Researcher: How does a binder grip a site where an exposed strand, needing backbone hydrogen bonds, lies beside helices that mix greasy and charged side chains? The target is osmotically inducible protein C: MKMVSTNDRSHALEMDTYEKSGGEDSAQTPKEAVLSGLAGCTAMDIVGILRKMRIDVDSMRIEVEADQTDEHPKVFKTIKMKYIFSKGADPEKVERAVKLSQERYCGVSAMIKKSAELTYEIIYE

The starting design is an 84-residue minibinder: NRLRVRVEPDNLGFSPVFQEILRILRILAAMDLSEEEAERIVEVLAKIFARDFDEHGFPFDEEDFEDLKREMMRRLREARRALQ

Co-folded model of the target and the binder:
Amino acid sequence: MKMVSTNDRSHALEMDTYEKSGGEDSAQTPKEAVLSGLAGCTAMDIVGILRKMRIDVDSMRIEVEADQTDEHPKVFKTIKMKYIFSKGADPEKVERAVKLSQERYCGVSAMIKKSAELTYEIIYE
Amino acid sequence: NRLRVRVEPDNLGFSPVFQEILRILRILAAMDLSEEEAERIVEVLAKIFARDFDEHGFPFDEEDFEDLKREMMRRLREARRALQ
Repeated sequence: MKMVSTNDRSHALEMDTYEKSGGEDSAQTPKEAVLSGLAGCTAMDIVGILRKMRIDVDSMRIEVEADQTDEHPKVFKTIKMKYIFSKGADPEKVERAVKLSQERYCGVSAMIKKSAELTYEIIYE
Repeated sequence: NRLRVRVEPDNLGFSPVFQEILRILRILAAMDLSEEEAERIVEVLAKIFARDFDEHGFPFDEEDFEDLKREMMRRLREARRALQ
């Protein structure tokens, strides 16, 4: 049940579903793509802010975990985001960047907060 | 009912604009400029860097500007010493 979304600049995004649901498990599901869009949006904010501040960070990733309601339509109930940075990162500046994204710049986060409980934490590894 | 995704950037290095500024500072280090002349050029470069906007833009406050100028001058002086 593979779907291909194409934008006006000829970029493609593939979606599929689980085999048990009649798909081929060949790509992220539509709901996983929503979570990936959320994580990607805030990640791009943070990279931009850190670059503007010339903060040297060895590694960063965002992990998102979401729970859905039991009944249809199954919507996101809670979404927990983990912003994971290398230990050498300056915590004050990293926290400022994450807060600016979540509270000011990330439109995807702003949209999702209207319908789901979104929380985040910052982790240094 | 639980979904998990992970996103990570492919590049955390300095922006292309700042990388080009660093290249310009190396050129300036080889020039016979007074400290005052170098500071004026650095201020122009800092303004260019700070006014680079996209949908994820982030404005500098006055302290951010001063920090950037100090960093550029420090790097310029280091580059001058390396040429001796």

Modeller: It pairs its first strand with the target's strand and sets loops and helices against the neighbouring surface. All structures and changes in binding here are predictions, not measurements.

Researcher: Suppose the start acquires Glu71Asp, in its third helix. Which way would binding move?

Modeller: Sharply upward, the prediction says. Both acids form a salt bridge with target Arg54, but aspartate is one carbon shorter. Binder Phe58 shifts from target Lys52 onto Asp45 and Gly48, while binder Asp64 settles against that lysine, so the shorter bridge may seat the whole region better. This variant becomes the parent, the design that subsequent mutations build on.

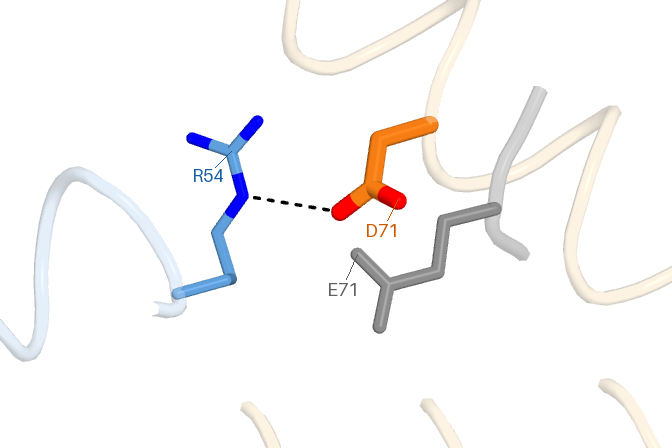
Glu71Asp beside target Arg54, with the old side chain gray, the new one orange and target residues blue. Only one of the repeated predictions is pictured each time, with dashes for its possible hydrogen bonds; the description keeps to bonds found in a majority of the models.

Researcher: Is binding enhanced by Pro9Trp, in the loop after the strand?

Modeller: No, predicted binding is diminished. Tryptophan keeps proline's contacts with target Val47 and Met60 and adds a backbone hydrogen bond to the latter, but binder Leu12 trades target Met60 for Asp58. Perhaps the compact, rigid proline shapes this loop better. The parent stays.

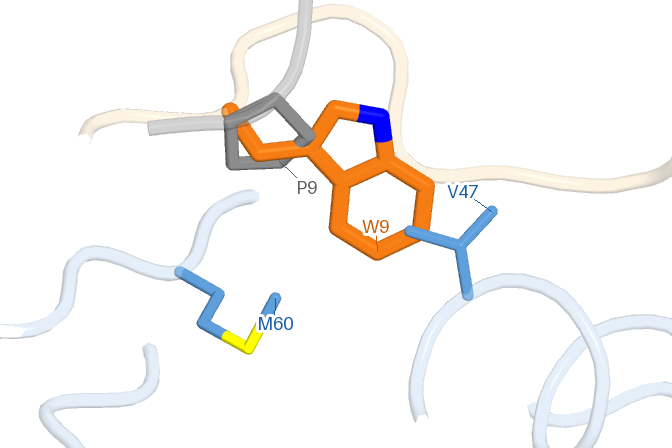
Pro9Trp with target Val47 and Met60.

Researcher: With the loop mutation Phe58Ile, is binding tightened or loosened?

Modeller: Loosened, by the look of the model. Isoleucine still meets target Ile49 and Tyr105 and picks up Lys52, but loses Asp45 and Gly48. A flat ring probably covers the helix surface at that glycine better than a branched chain does. Phenylalanine is kept.

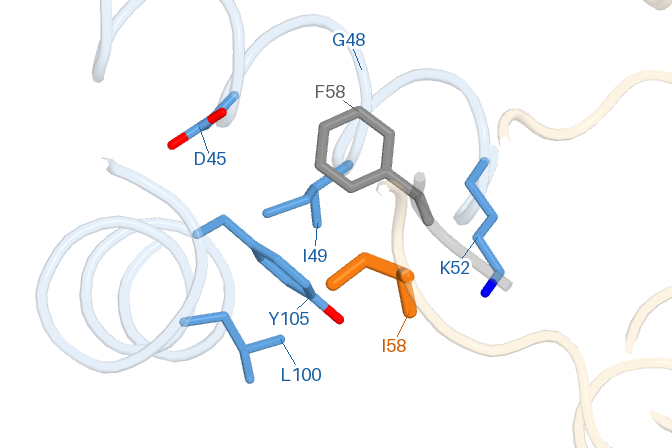
Phe58Ile among target Asp45, Gly48, Ile49, Lys52 and Tyr105.

Researcher: If the parent takes Phe49Trp, in the second helix, where does binding go?

Modeller: Steeply downward, as computed. Phenylalanine lies against target Lys52 and Arg54, whereas tryptophan retains only Arg54. The larger ring may not fit there, and a new backbone hydrogen bond from binder Asn11 to target Arg51 does not compensate. The mutation is dropped.

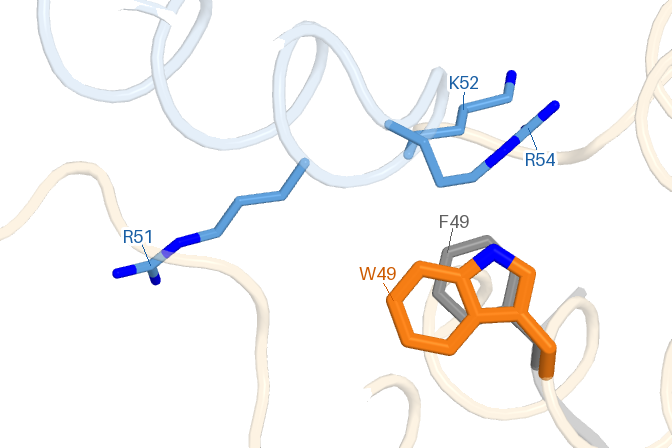
Phe49Trp near target Arg51, Lys52 and Arg54.

Researcher: Does the loop pair Phe58Asp/Phe60Ser enhance binding?

Modeller: No, it is predicted to diminish it. The aspartate only grazes target Lys52 and Tyr105, and the serine gives up its predecessor's hold on Lys52. Binder Pro59 and Asp64 also lose that lysine. Removing nonpolar surface is a likely cause, though the two effects cannot be separated. Both rings stay.

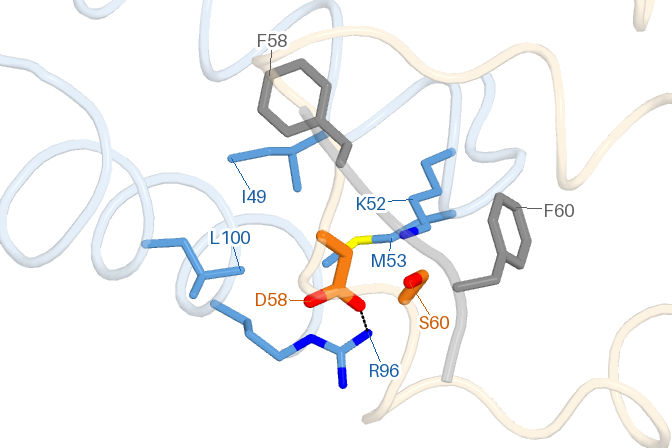
Phe58Asp/Phe60Ser near target Ile49, Lys52 and Met53, with the old binder laid onto the new pose.

Researcher: Does Gly57Pro, in the same loop, tighten or loosen binding?

Modeller: Seemingly neither, in the prediction. Glycine only brushes target Tyr105, while proline rests against it and makes a backbone hydrogen bond to it. The added contact brings no clear benefit, so the parent stands.

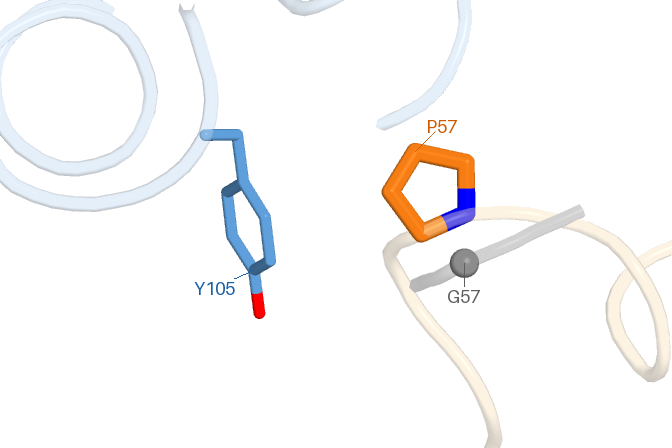
Gly57Pro beside target Tyr105.

Researcher: Imagine Phe18Met/Leu68Tyr, in the first and third helices. How would binding move?

Modeller: Far downward, by prediction. Both positions touch target Arg54 before and after, and binder Asp71 now leans on it too, so the contacts do not explain the loss. Neither mutation can be blamed alone, and neither is kept.

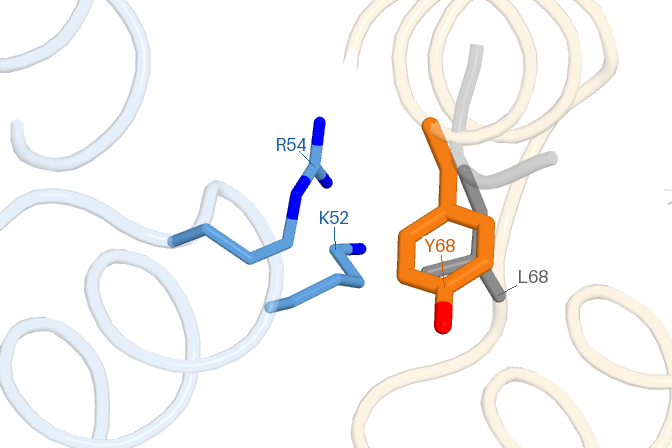
Leu68Tyr with target Lys52 and Arg54.

Researcher: Is binding enhanced by Ser15Asp/Phe58Asn, which alters two loops?

Modeller: No, modelled binding is diminished. The aspartate keeps serine's contact with target Arg51 and adds a salt bridge to Lys52. The asparagine, however, replaces the ring's broad packing with a backbone hydrogen bond to target Tyr105. That fits the earlier signs that binder position 58 prefers a ring, although this step does not isolate it. The parent is unchanged.

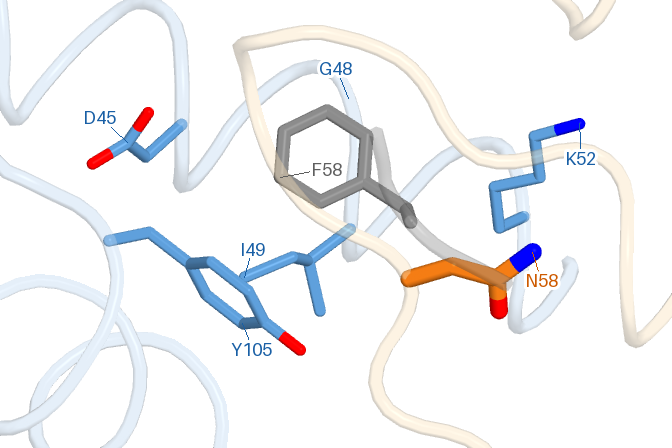
Phe58Asn among target Asp45, Gly48, Ile49, Lys52 and Tyr105.

Researcher: With Glu8Phe, just past the strand, is binding tighter or looser?

Modeller: Apparently neither, as modelled. Either side chain lies along target Arg61, suggesting that the negative charge is dispensable. Nearby, the loop gains a hydrogen bond to target Arg51 and loses packing against Val47 and Val57. Glutamate stays.

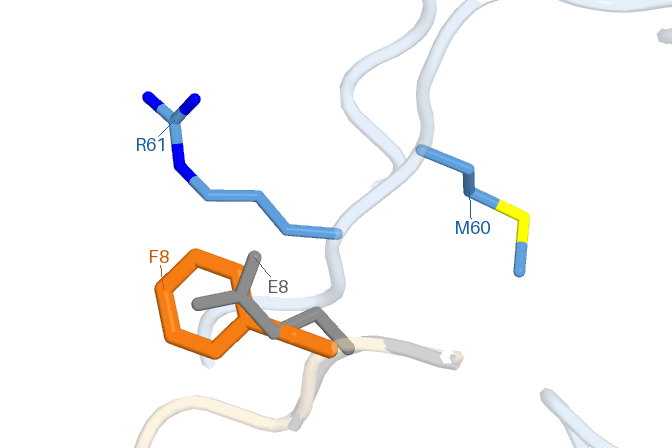
Glu8Phe beside target Met60 and Arg61.

Researcher: Were the parent to acquire Val5Ser/Phe60Gln, in strand and loop, which way would binding go?

Modeller: A long way down, the model suggests. Serine preserves the backbone pairing with target Val64 and hydrogen-bonds to Ser36, but loses valine's packing against Glu32 and Val64. Glutamine leaves target Lys52 for hydrogen bonds to Arg104 and Tyr105. Polar groups must shed water to form such bonds, so they may repay little of the lost packing. The pair is set aside.

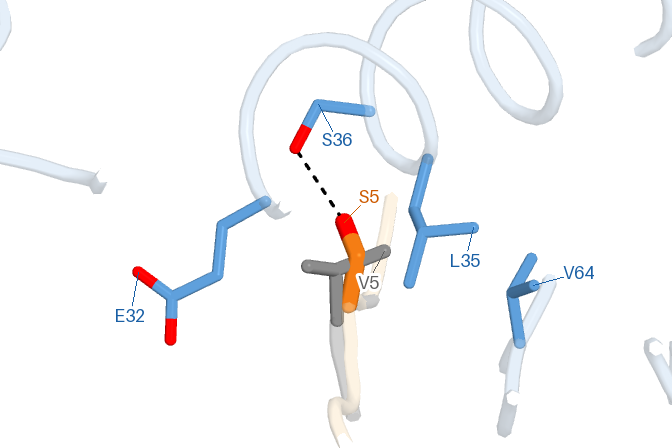
Val5Ser with target Glu32, Leu35, Ser36 and Val64.

Researcher: Does the strand mutation Arg6Met enhance binding?

Modeller: No, predicted binding is essentially unaltered. Methionine removes a positive charge close to target Arg61 and lies against both it and Glu63. The repulsion may have been mild, perhaps screened by water. Arginine remains.

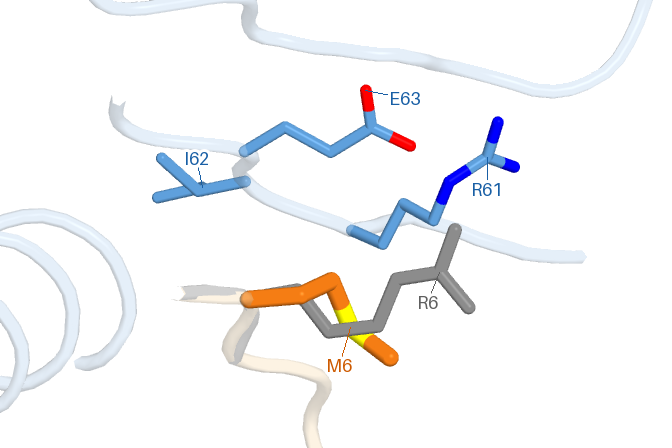
Arg6Met across from target Arg61, Ile62 and Glu63.

Researcher: Is binding tightened or loosened by Asn11Arg, in the loop after the strand?

Modeller: Tightened, going by the prediction. Asparagine only skims target Val47 and Arg51, arginine has no lasting partner, and some contacts elsewhere disappear, so the interface offers no clear explanation. This becomes the parent, carrying Glu71Asp with it.

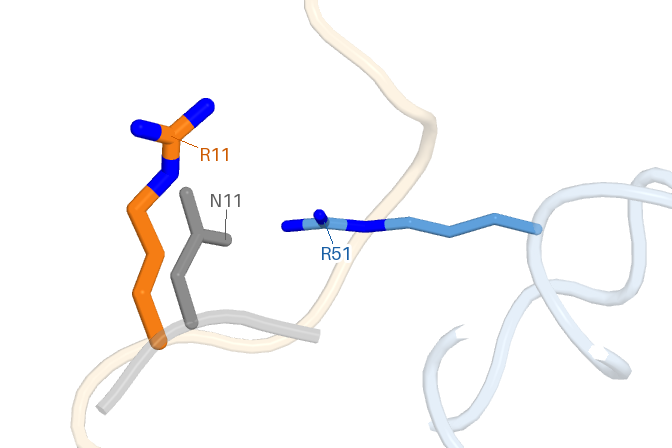
Asn11Arg near target Arg51.

Researcher: Suppose it then takes Leu12Met/Phe53Met, in that loop and the second helix. Where would binding move?

Modeller: Upward, as computed. Binder Met12 extends leucine's contacts with target Ser59 and Met60 to Val57 and Asp58, while binder Met53 keeps the ring's contacts with target Arg51 and Lys52. Binder Arg75 also gains a hydrogen bond to the backbone of target Arg54. Flexible, unbranched chains may follow this surface better, but the credit belongs to the pair. Both join the parent.

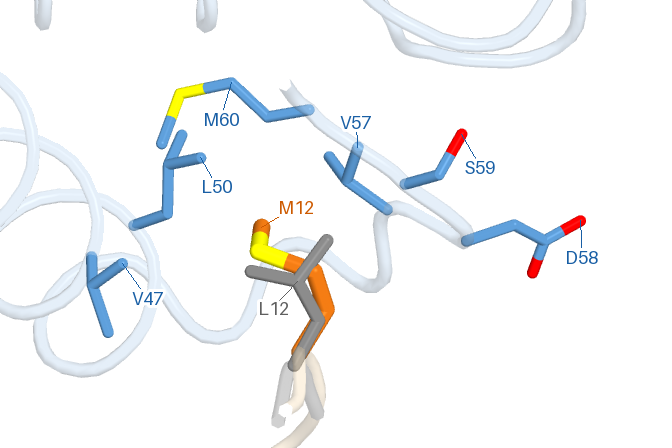
Leu12Met along target Val57, Asp58, Ser59 and Met60.

Researcher: Is binding enhanced by Leu3Lys, on the strand?

Modeller: No, it is essentially unaltered in the model. Lysine loses leucine's contacts with target Leu35 and Phe76, but keeps Lys31, Gln68 and the backbone pairing with Ala66. A new hydrogen bond to target Tyr18 may balance the loss. Leucine is retained.

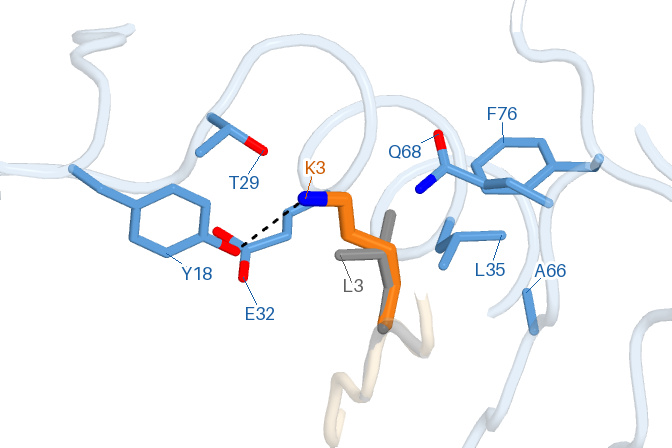
Leu3Lys among target Tyr18, Leu35, Ala66, Gln68 and Phe76.

Researcher: Does Val5His/Glu8Tyr, in and just beyond the strand, tighten or loosen binding?

Modeller: It loosens greatly, by prediction. Histidine hydrogen-bonds to target Gln28 and Ser36 but, like serine, loses packing against Glu32 and Val64. Tyrosine simply keeps the contact with target Arg61. Since binder position 8 tolerates phenylalanine, suspicion falls on the histidine, without proof. Neither is carried forward.

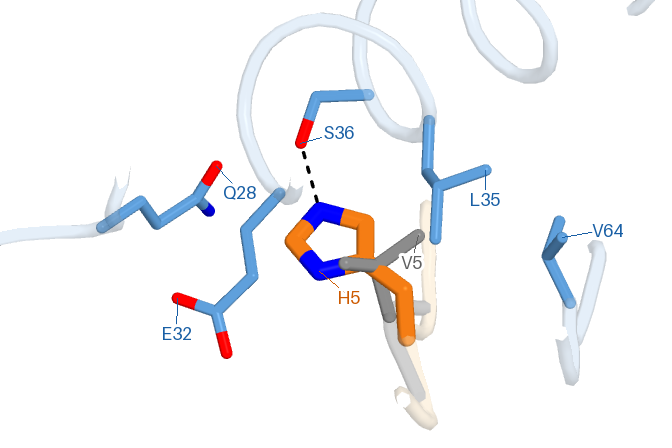
Val5His with target Gln28, Glu32, Leu35, Ser36 and Val64.

Researcher: If the parent acquires Arg2Lys/Phe60Met, in strand and loop, which way does binding move?

Modeller: Probably nowhere; the prediction stays flat. Lysine preserves the salt bridges to target Glu65 and Asp67, and methionine still rests on target Lys52. These similar chemistries seem to suffice, even though binder Asn1 loses its backbone bond to target Gln68. The parent stands.

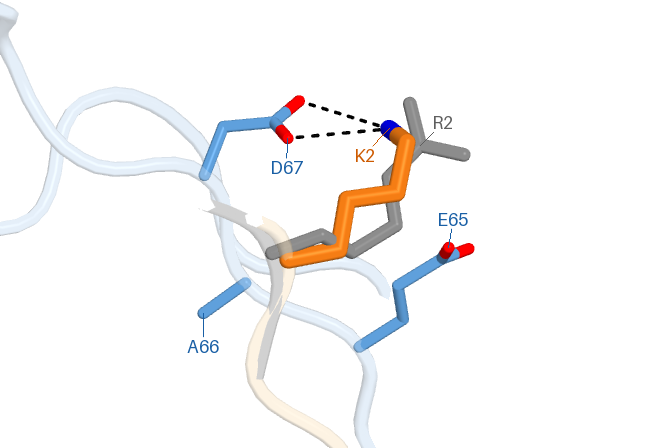
Arg2Lys beside target Glu65, Ala66 and Asp67.

Researcher: Which design ranks best overall?

Modeller: The one carrying Asn11Arg/Leu12Met/Phe53Met/Glu71Asp, which is predicted to bind far better than the start: NRLRVRVEPDRMGFSPVFQEILRILRILAAMDLSEEEAERIVEVLAKIFARDMDEHGFPFDEEDFEDLKRDMMRRLREARRALQ

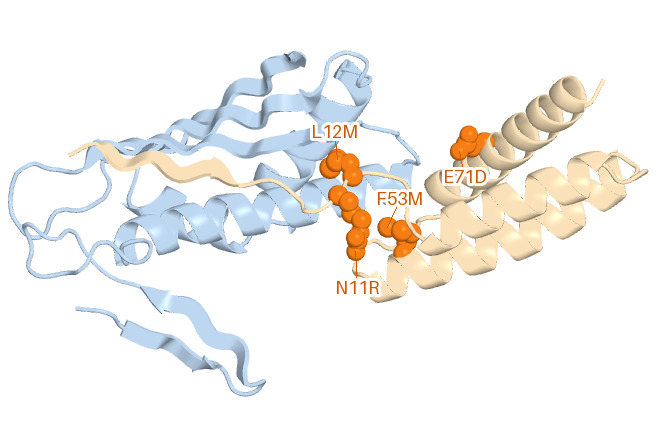
The whole final complex, with the target pale blue, the binder pale orange and side chains that differ from the start as orange spheres.

Researcher: So what does this target want from a binder?

Modeller: Along the paired strand, the predictions favor a compact, nonpolar valine at binder position 5, followed by a loop with proline at 9 and arginine at 11. Methionines at 12 and 53 are favored together. Against the target's helix they favor phenylalanine at binder position 58, and probably a nonpolar residue at 60. Around target Arg54 they favor the binder's short acid Asp71, its Phe49, and its Phe18 and Leu68 kept as a pair.

Binder positions 2, 3, 6, 8 and 57 each tolerate a substitution with little predicted change. The predictions argue against tryptophan at 9 or 49, and against trading close nonpolar packing for polar contacts, since several variants gain hydrogen bonds or salt bridges and still rank lower.